A phenylalanine flanked by acidic residues marks this site on the DUF1871 domain-containing protein from Bacillota. The binding effects described here, like the structures, are model predictions and were not measured experimentally.

The target sequence: MKYNKIEKIINDWDPINLFPYSPPDEYRTEIEKIYNSCDKVCDKEALGRLIYKVFVDEFGDDVFKFNVNKCVEIAGLILSEDTL

The starting binder, a nanobody: QVQLVESGGGLVQAGGSLRLSCAASRRTFIARTIAWFRQAPGKEREFVAKINRIGLSTTYGDSVKGRFTISRDNAEYLVYLQMDSLKPEDTAVYYCAAGTDLDDDVGPEEYDYWGQGTQVTVSS

Computed backbone of the complex, before any changes:
Amino acid sequence: MKYNKIEKIINDWDPINLFPYSPPDEYRTEIEKIYNSCDKVCDKEALGRLIYKVFVDEFGDDVFKFNVNKCVEIAGLILSEDTL
Amino acid sequence: QVQLVESGGGLVQAGGSLRLSCAASRRTFIARTIAWFRQAPGKEREFVAKINRIGLSTTYGDSVKGRFTISRDNAEYLVYLQMDSLKPEDTAVYYCAAGTDLDDDVGPEEYDYWGQGTQVTVSS
Repeated sequence: MKYNKIEKIINDWDPINLFPYSPPDEYRTEIEKIYNSCDKVCDKEALGRLIYKVFVDEFGDDVFKFNVNKCVEIAGLILSEDTL
Repeated sequence: QVQLVESGGGLVQAGGSLRLSCAASRRTFIARTIAWFRQAPGKEREFVAKINRIGLSTTYGDSVKGRFTISRDNAEYLVYLQMDSLKPEDTAVYYCAAGTDLDDDVGPEEYDYWGQGTQVTVSS
């Protein structure tokens, strides 16, 4: 799983609606935690739960409003093998 | 854990200027409205200014309009209150506060996180 793909998918998603008013690397903390925590074993469901936990831990559930199912969908985009 | 910390208070002469800063933790700052309140001895806490979560909308209390300016630095998690043309009536403890979904509300009960306050004293 490549860091730059996690970065692109998370930044395009922009789940907290930060851009363009925050620096373009504002999600760096979340991206790093996802990248580092999934290096061992990570299927779509596990990656989705990891994404959910990372964002709720960092922003709180009063700010991060997506559910686990949305995070599993994002995980599917990260794990997809499309090369374009 | 320290969530909001005010600084920049002090003693200033009437007509002078002062800039307050509010340093926030990332979690307390991101996606939140940040406001300044003040409280003089024997008085209720008074709304001073707020800035929305992205920095595009500001609101001021009537007593400070035209003299005070609120701004935010989304990169450093800082909010400022520039206070110009200060008057003895501006003497108070100034607090910064953070909350979500506060576009319509100015009351202190709508804010979840509060700093410890910084004293501003304006001498005549």

Numbering runs sequentially along each chain, without an antibody scheme. In the starting model, binder Arg26 and Ile30 of CDR1 lay against that phenylalanine, the target's Phe59. Arg26 also formed salt bridges with the target's helical Glu26, Glu30 and Glu58, and binder Arg32 paired with target Asp62. CDR2 met the target loop running from Ile16 to Tyr21. All mutations were in the binder, and the starting sequence served as the first working design.

## Variant 1: three CDR1 positions

Arg27His, Ala31Arg and Arg32Trp made the modelled interaction much weaker. No reliable pose emerged. Ala31 had rested on target Val63, and tryptophan could not reproduce Arg32's salt bridge to target Asp62, so crowding and lost charge were both plausible causes.

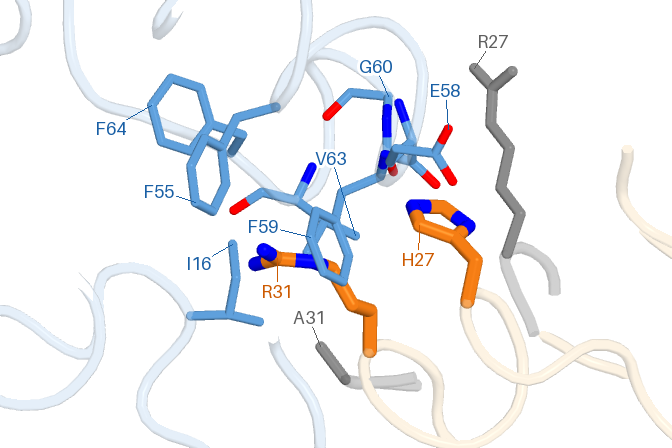
Ala31Arg and Arg27His overlaid on the earlier pose near target Ile16, Phe59 and Val63, with old side chains gray, new ones orange and target residues blue. These views use one predicted model apiece and draw its polar contacts as dashes; the discussion ignores those that don't recur across predictions.

## Variant 2: positions 27, 31 and 53

With Arg27Thr, Ala31Gln and Arg53Pro, the nanobody was predicted to bind far more weakly. Gln31 took over Arg53's hydrogen bonds to the target backbone at Ile16 and Asn17, and Thr27 packed on target Glu58. These gains apparently did not compensate: Pro53 made no lasting contact, and binder Ile30 left target Leu18.

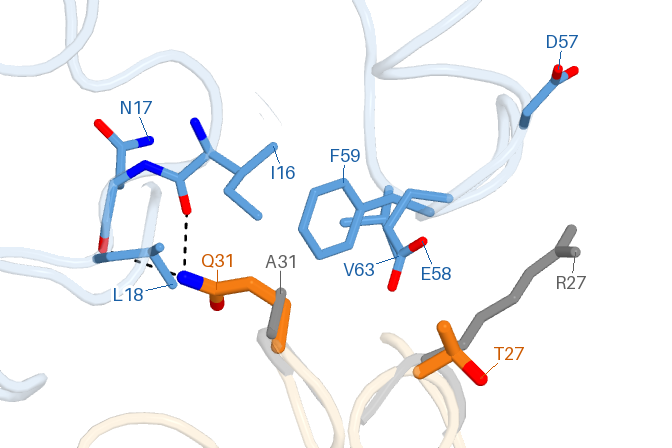
Ala31Gln and Arg27Thr beside target Ile16, Asn17, Glu58 and Val63.

## Variant 3: positions 30, 34 and 58

Ile30Arg, Ile34Met and Thr58Ile greatly weakened the modelled interaction. The binder could not be placed with confidence. Only Ile30 had touched the target steadily, at Leu18, Glu26 and Phe59, suggesting that a long, charged side chain suited this largely hydrophobic patch poorly.

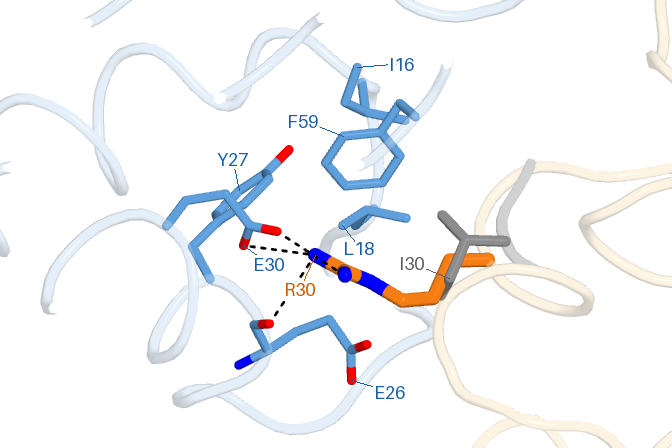
Ile30Arg among target Leu18, Glu26 and Phe59.

## Variant 4: positions 31 and 112

The variant with Ala31Gly and Asp112Ser was predicted to bind more tightly, and became the working design. Ser112 in CDR3 removed a negative charge near target Asp62, probably relieving repulsion. Gly31 only grazed the target, while binder Arg27 gained a hydrogen bond to the target's Phe59 backbone and Arg32 packed on Val63. Either mutation could have been responsible.

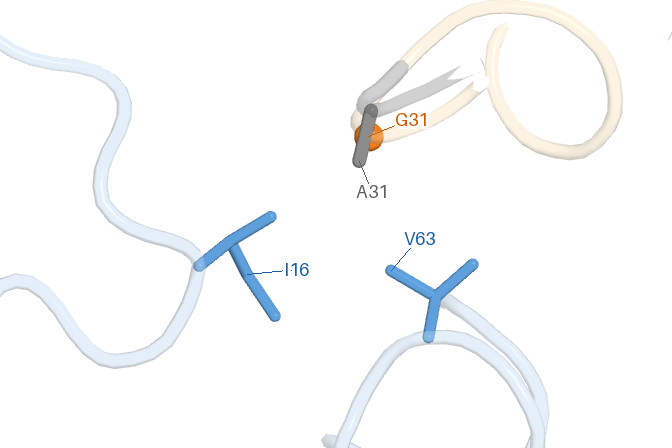
Ala31Gly next to target Ile16 and Val63.

## Variant 5: positions 27, 30 and 53

The modelled interaction became much weaker with Arg27Glu, Ile30Trp and Arg53Gln. The pose was uncertain. Glu27 reversed a charge beside the target's acidic helix, Trp30 added bulk where isoleucine had fitted, and Gln53 shortened a side chain that had reached the target backbone. Any of these might have hurt.

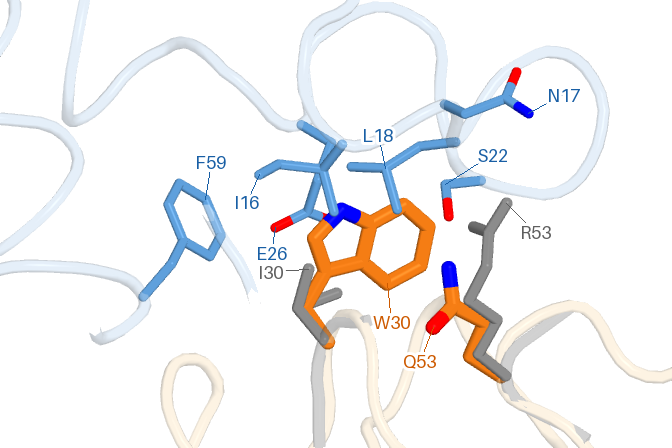
Ile30Trp and Arg53Gln overlaid on the earlier pose, near target Asn17, Leu18 and Phe59.

## Variant 6: positions 31 and 54

Gly31Asn with Ile54Leu was predicted to bind much more weakly. Leu54 kept the packing on target Tyr21. Asn31 pressed on target Ile16 and Val63, while Arg27's backbone hydrogen bond and Arg32's packing disappeared, as though the added side chain held CDR1 away.

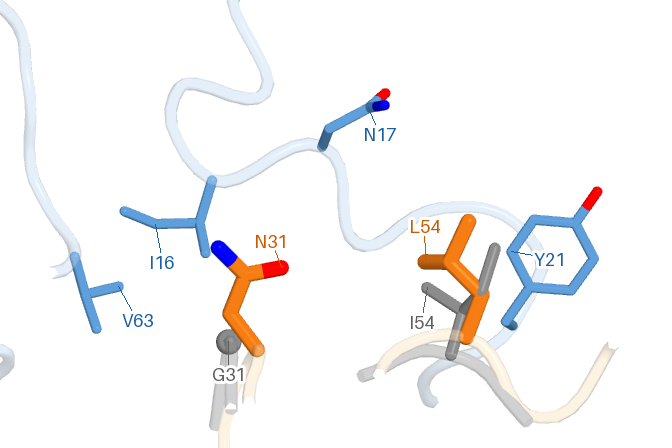
Gly31Asn and Ile54Leu with target Ile16, Tyr21 and Val63.

## Variant 7: three arginines

Arg26Val, Arg32Ser and Arg53Tyr left the modelled interaction far weaker. No dependable complex formed. The salt bridges to the target's glutamates and Asp62 had relied on Arg26 and Arg32, and neutral replacements could not supply them.

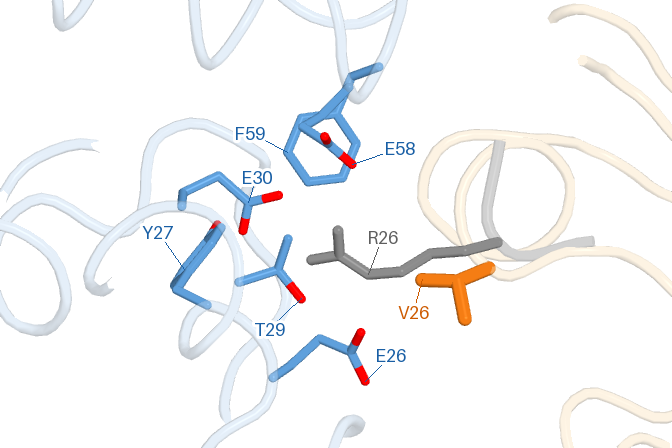
Arg26Val overlaid on the earlier pose, facing target Glu26, Glu30, Glu58 and Phe59.

## Variant 8: positions 30 and 32

Ile30Tyr and Arg32Asn gave a nanobody predicted to bind far more weakly. Tyr30 retained isoleucine's packing partners and added a hydrogen bond to target Ser22. Asn32, however, lost the arginine's hold on target Phe59, Asp62 and Val63, and binder Arg53 lost its bond to the Asn17 backbone. The missing salt bridge was a likely contributor.

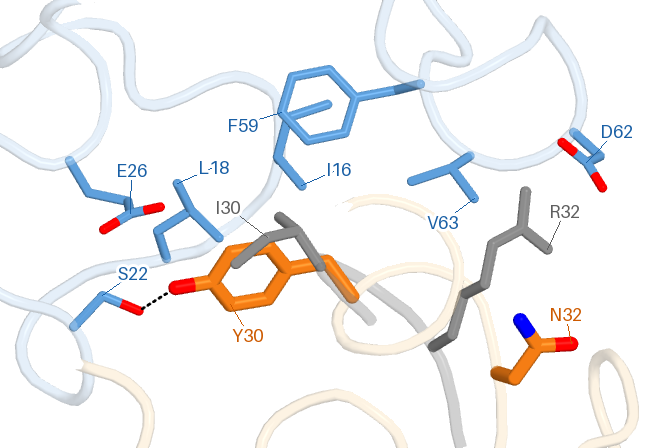
Ile30Tyr and Arg32Asn near target Ser22, Phe59 and Asp62.

## Variant 9: positions 31 and 32

Combining Gly31Lys with Arg32Ser made the modelled interaction much weaker. The binder found no convincing placement. Moving the positive charge one position earlier preserved net charge, but apparently could not replace an arginine aimed at target Asp62.

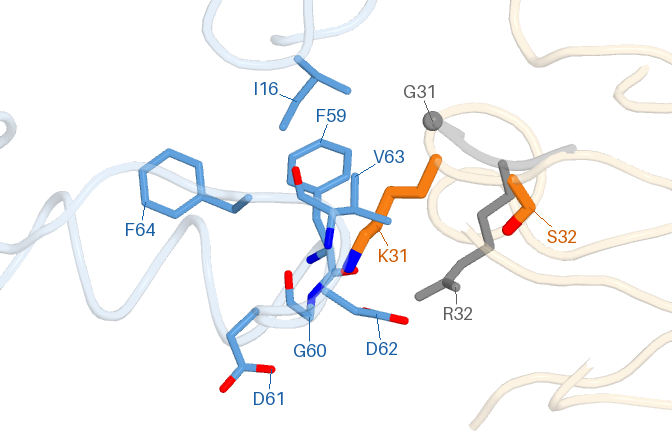
Gly31Lys and Arg32Ser overlaid on the earlier pose, beside target Ile16, Asp62 and Val63.

## Variant 10: positions 28, 30 and 53

Thr28Ala, Ile30Val and Arg53Lys strengthened the modelled interaction, and all were carried into the working design. The smaller Val30 still packed on target Leu18, Glu26 and Phe59. Lys53 kept the hydrogen bond to the target's Ile16 backbone but not to Asn17, and position 28 remained out of steady contact. Binder Ala75 also left target Pro23, so the contacts did not explain the gain.

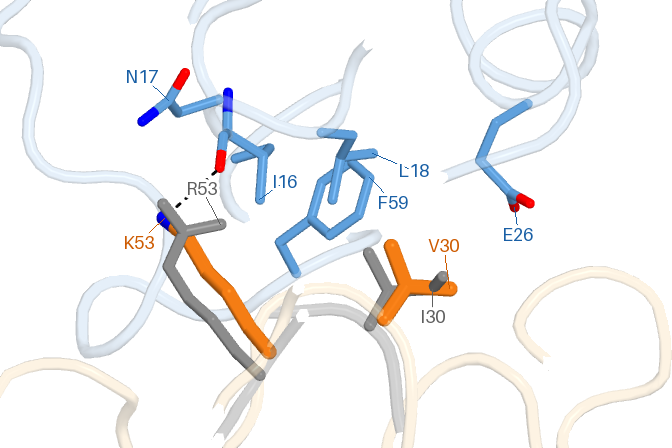
Ile30Val and Arg53Lys with target Ile16, Asn17, Leu18 and Phe59.

## Variant 11: positions 30, 53 and 56

The nanobody carrying Val30Tyr, Lys53Arg and Leu56Phe was predicted to bind much more weakly. Tyr30 reached target Ser22 and hydrogen-bonded to Glu26, but Arg53 lacked the bond to the Ile16 backbone and Phe56 merely brushed Tyr21. The larger side chains seemed to loosen CDR2's fit.

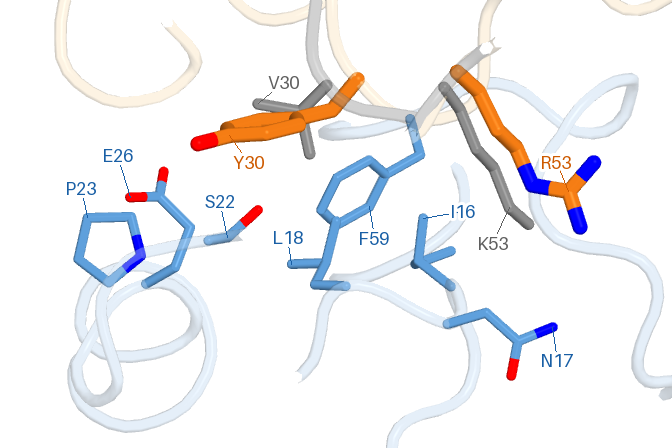
Val30Tyr and Lys53Arg near target Ile16, Asn17, Ser22 and Glu26.

## Variant 12: positions 27, 53 and 54

After Arg27Pro, Lys53Arg and Ile54Pro, the modelled interaction was far weaker. Arg53 preserved the bond to the target's Ile16 backbone, but Pro27 gave up packing on Phe59 and Pro54 scarcely reached Tyr21. Binder Val30 also left target Glu26. Proline restricts the backbone and may have reshaped both loops.

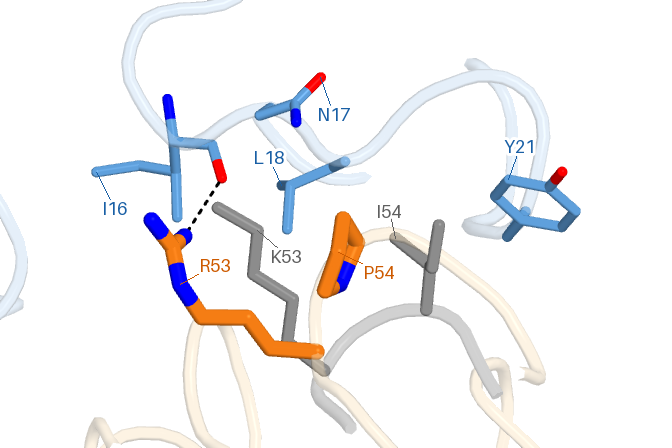
Lys53Arg and Ile54Pro beside target Ile16, Asn17 and Tyr21.

## Variant 13: a mutation in each CDR

Val30Glu, Lys53Phe and Thr100Tyr sharply weakened the modelled interaction. The pose could not be trusted. Glu30 would have brought negative charge toward target Glu26, Phe53 had no side-chain donor for the Ile16 backbone, and Tyr100 added bulk where threonine had rested on Asp62.

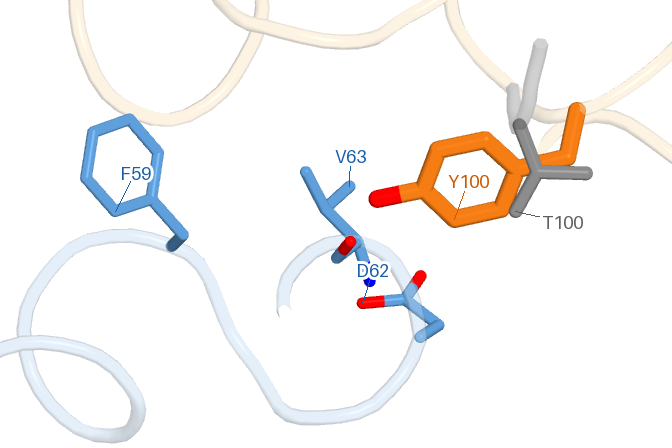
Thr100Tyr overlaid on the earlier pose, near target Phe59, Asp62 and Val63.

## Variant 14: positions 31 and 56

With Gly31Asn and Leu56Met, the binder was predicted to bind far more weakly. Met56 still packed on target Tyr21. Asn31 hydrogen-bonded to the target's Ile16 backbone, but Lys53 lost its own bond there, and Val30 and Thr100 left target Glu26 and Asp62, respectively. As in variant 6, asparagine seemed to gain contacts at its neighbors' expense.

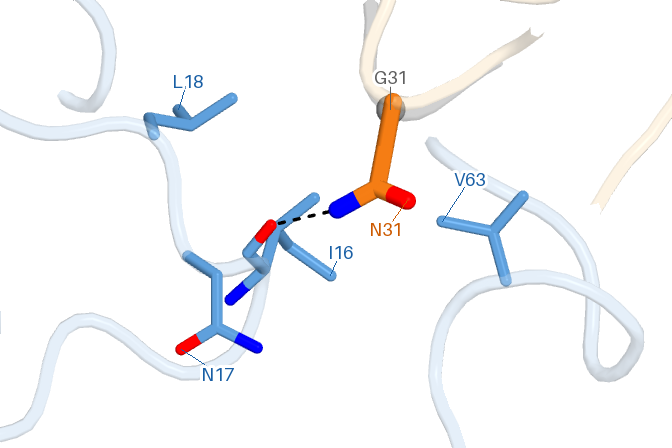
Gly31Asn against target Ile16, Asn17 and Val63.

## Variant 15: positions 26 and 32

Arg26Tyr and Arg32Ser produced a much weaker modelled interaction. No binding arrangement was credible. Unlike variant 7, this one left position 53 untouched, pointing to the CDR1 arginines and their salt bridges, although it did not separate their contributions.

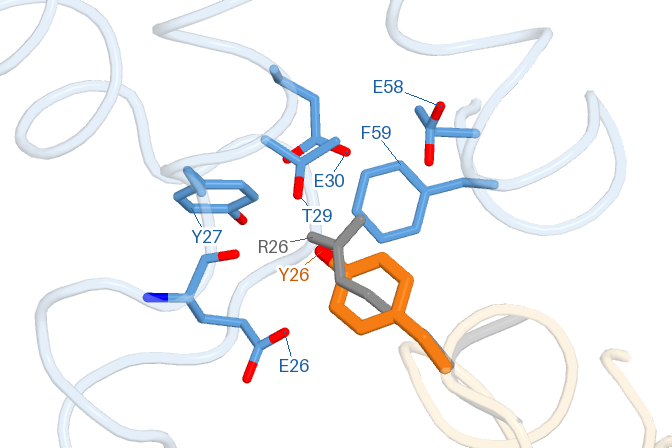
Arg26Tyr overlaid on the earlier pose, among target Glu26, Glu30, Glu58 and Phe59.

## Variant 16: positions 52, 102 and 112

Asn52Asp, Leu102Asp and Ser112Lys yielded a binder predicted to bind more tightly, which became the working design. Serine had only skimmed target Asp62, whereas Lys112 formed a salt bridge with it. Positions 52 and 102 made no steady target contact before or after, so the lysine was the likeliest cause, though it was not tested alone.

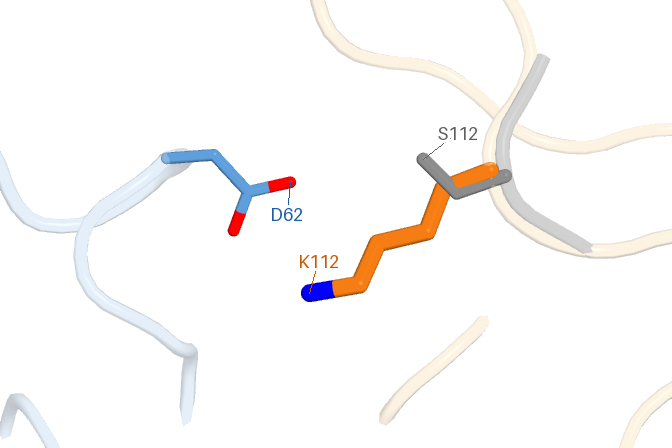
Ser112Lys beside target Asp62.

## Variant 17: positions 27, 30 and 31

The modelled interaction grew far weaker with Arg27Leu, Val30Gly and Gly31Arg. The binder's position was left unresolved. Leucine could not make Arg27's hydrogen bond, by then directed at the target's Asp57 backbone. Gly30 removed the side chain lying on target Leu18 and Phe59, and Arg31 probably crowded Ile16 and Val63.

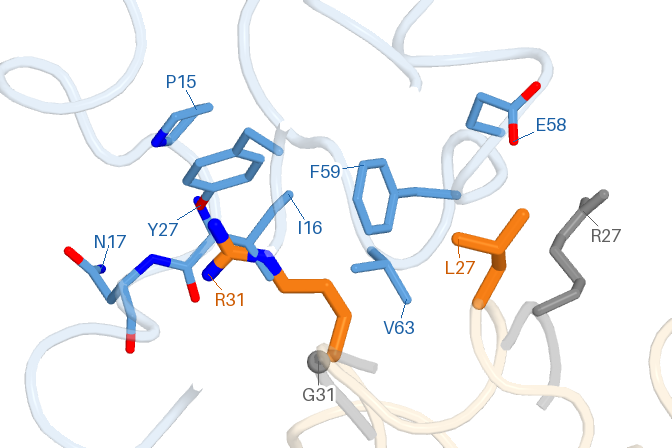
Arg27Leu and Gly31Arg overlaid on the earlier pose, near target Ile16, Glu58, Phe59 and Val63.

## Variant 18: positions 30, 31 and 100

Val30Tyr, Gly31Ser and Thr100Asp gave a variant predicted to bind much more weakly. The pose shifted: Tyr30 moved toward target Tyr21, Ser22 and Pro23, Ser31 lay on Phe59, and Asp100 hardly touched the like-charged Asp62. Binder Arg27 gained a salt bridge to target Glu58, but Arg26 lost Glu30, Glu58 and Phe59, apparently a poor exchange.

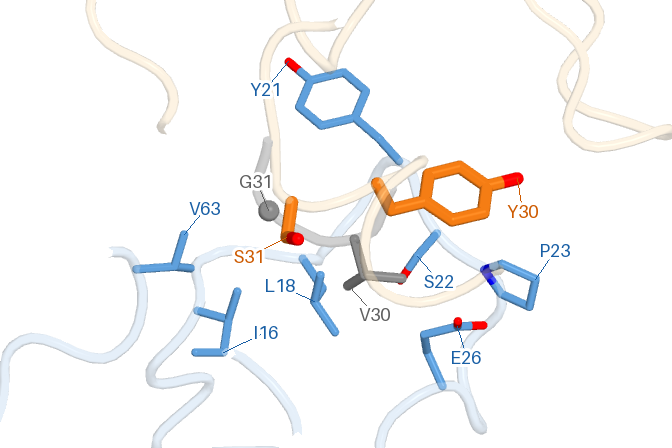
Val30Tyr and Gly31Ser with target Tyr21, Ser22, Pro23 and Glu26.

## What the target wants

Variant 16 was the best design overall, with a confidently modelled interface, and was predicted to bind far more tightly than the start. It carried Thr28Ala, Ile30Val, Ala31Gly, Asn52Asp, Arg53Lys, Leu102Asp and Asp112Lys.

Its sequence: QVQLVESGGGLVQAGGSLRLSCAASRRAFVGRTIAWFRQAPGKEREFVAKIDKIGLSTTYGDSVKGRFTISRDNAEYLVYLQMDSLKPEDTAVYYCAAGTDDDDDVGPEEYKYWGQGTQVTVSS

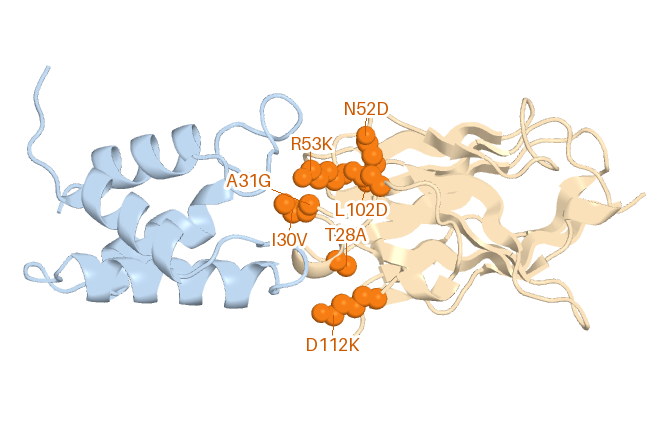
The final complex, with the target pale blue, the binder pale orange and side chains differing from the start shown as orange spheres.

The predictions favored positive side chains facing the target's acids: binder Arg26 at the glutamate cluster, Arg27 beside Asp57 and Phe59, and Arg32 with Lys112 at Asp62. They favored a compact hydrophobic residue such as valine at binder position 30, on target Leu18 and Phe59, and glycine at 31. In CDR2, Lys53 supplied a donor to the target's Ile16 backbone, while Ile54 and Leu56 covered Tyr21. Framework Asn74 and Tyr77 hydrogen-bonded to the target's Tyr21 backbone and Glu26, respectively, but were never varied.

Because mutations always came in groups, these preferences remained inferences. The predictions argued against removing the CDR1 arginines, putting bulk or charge at 30, enlarging 31, introducing proline at contact positions, or placing an acid beside target Asp62.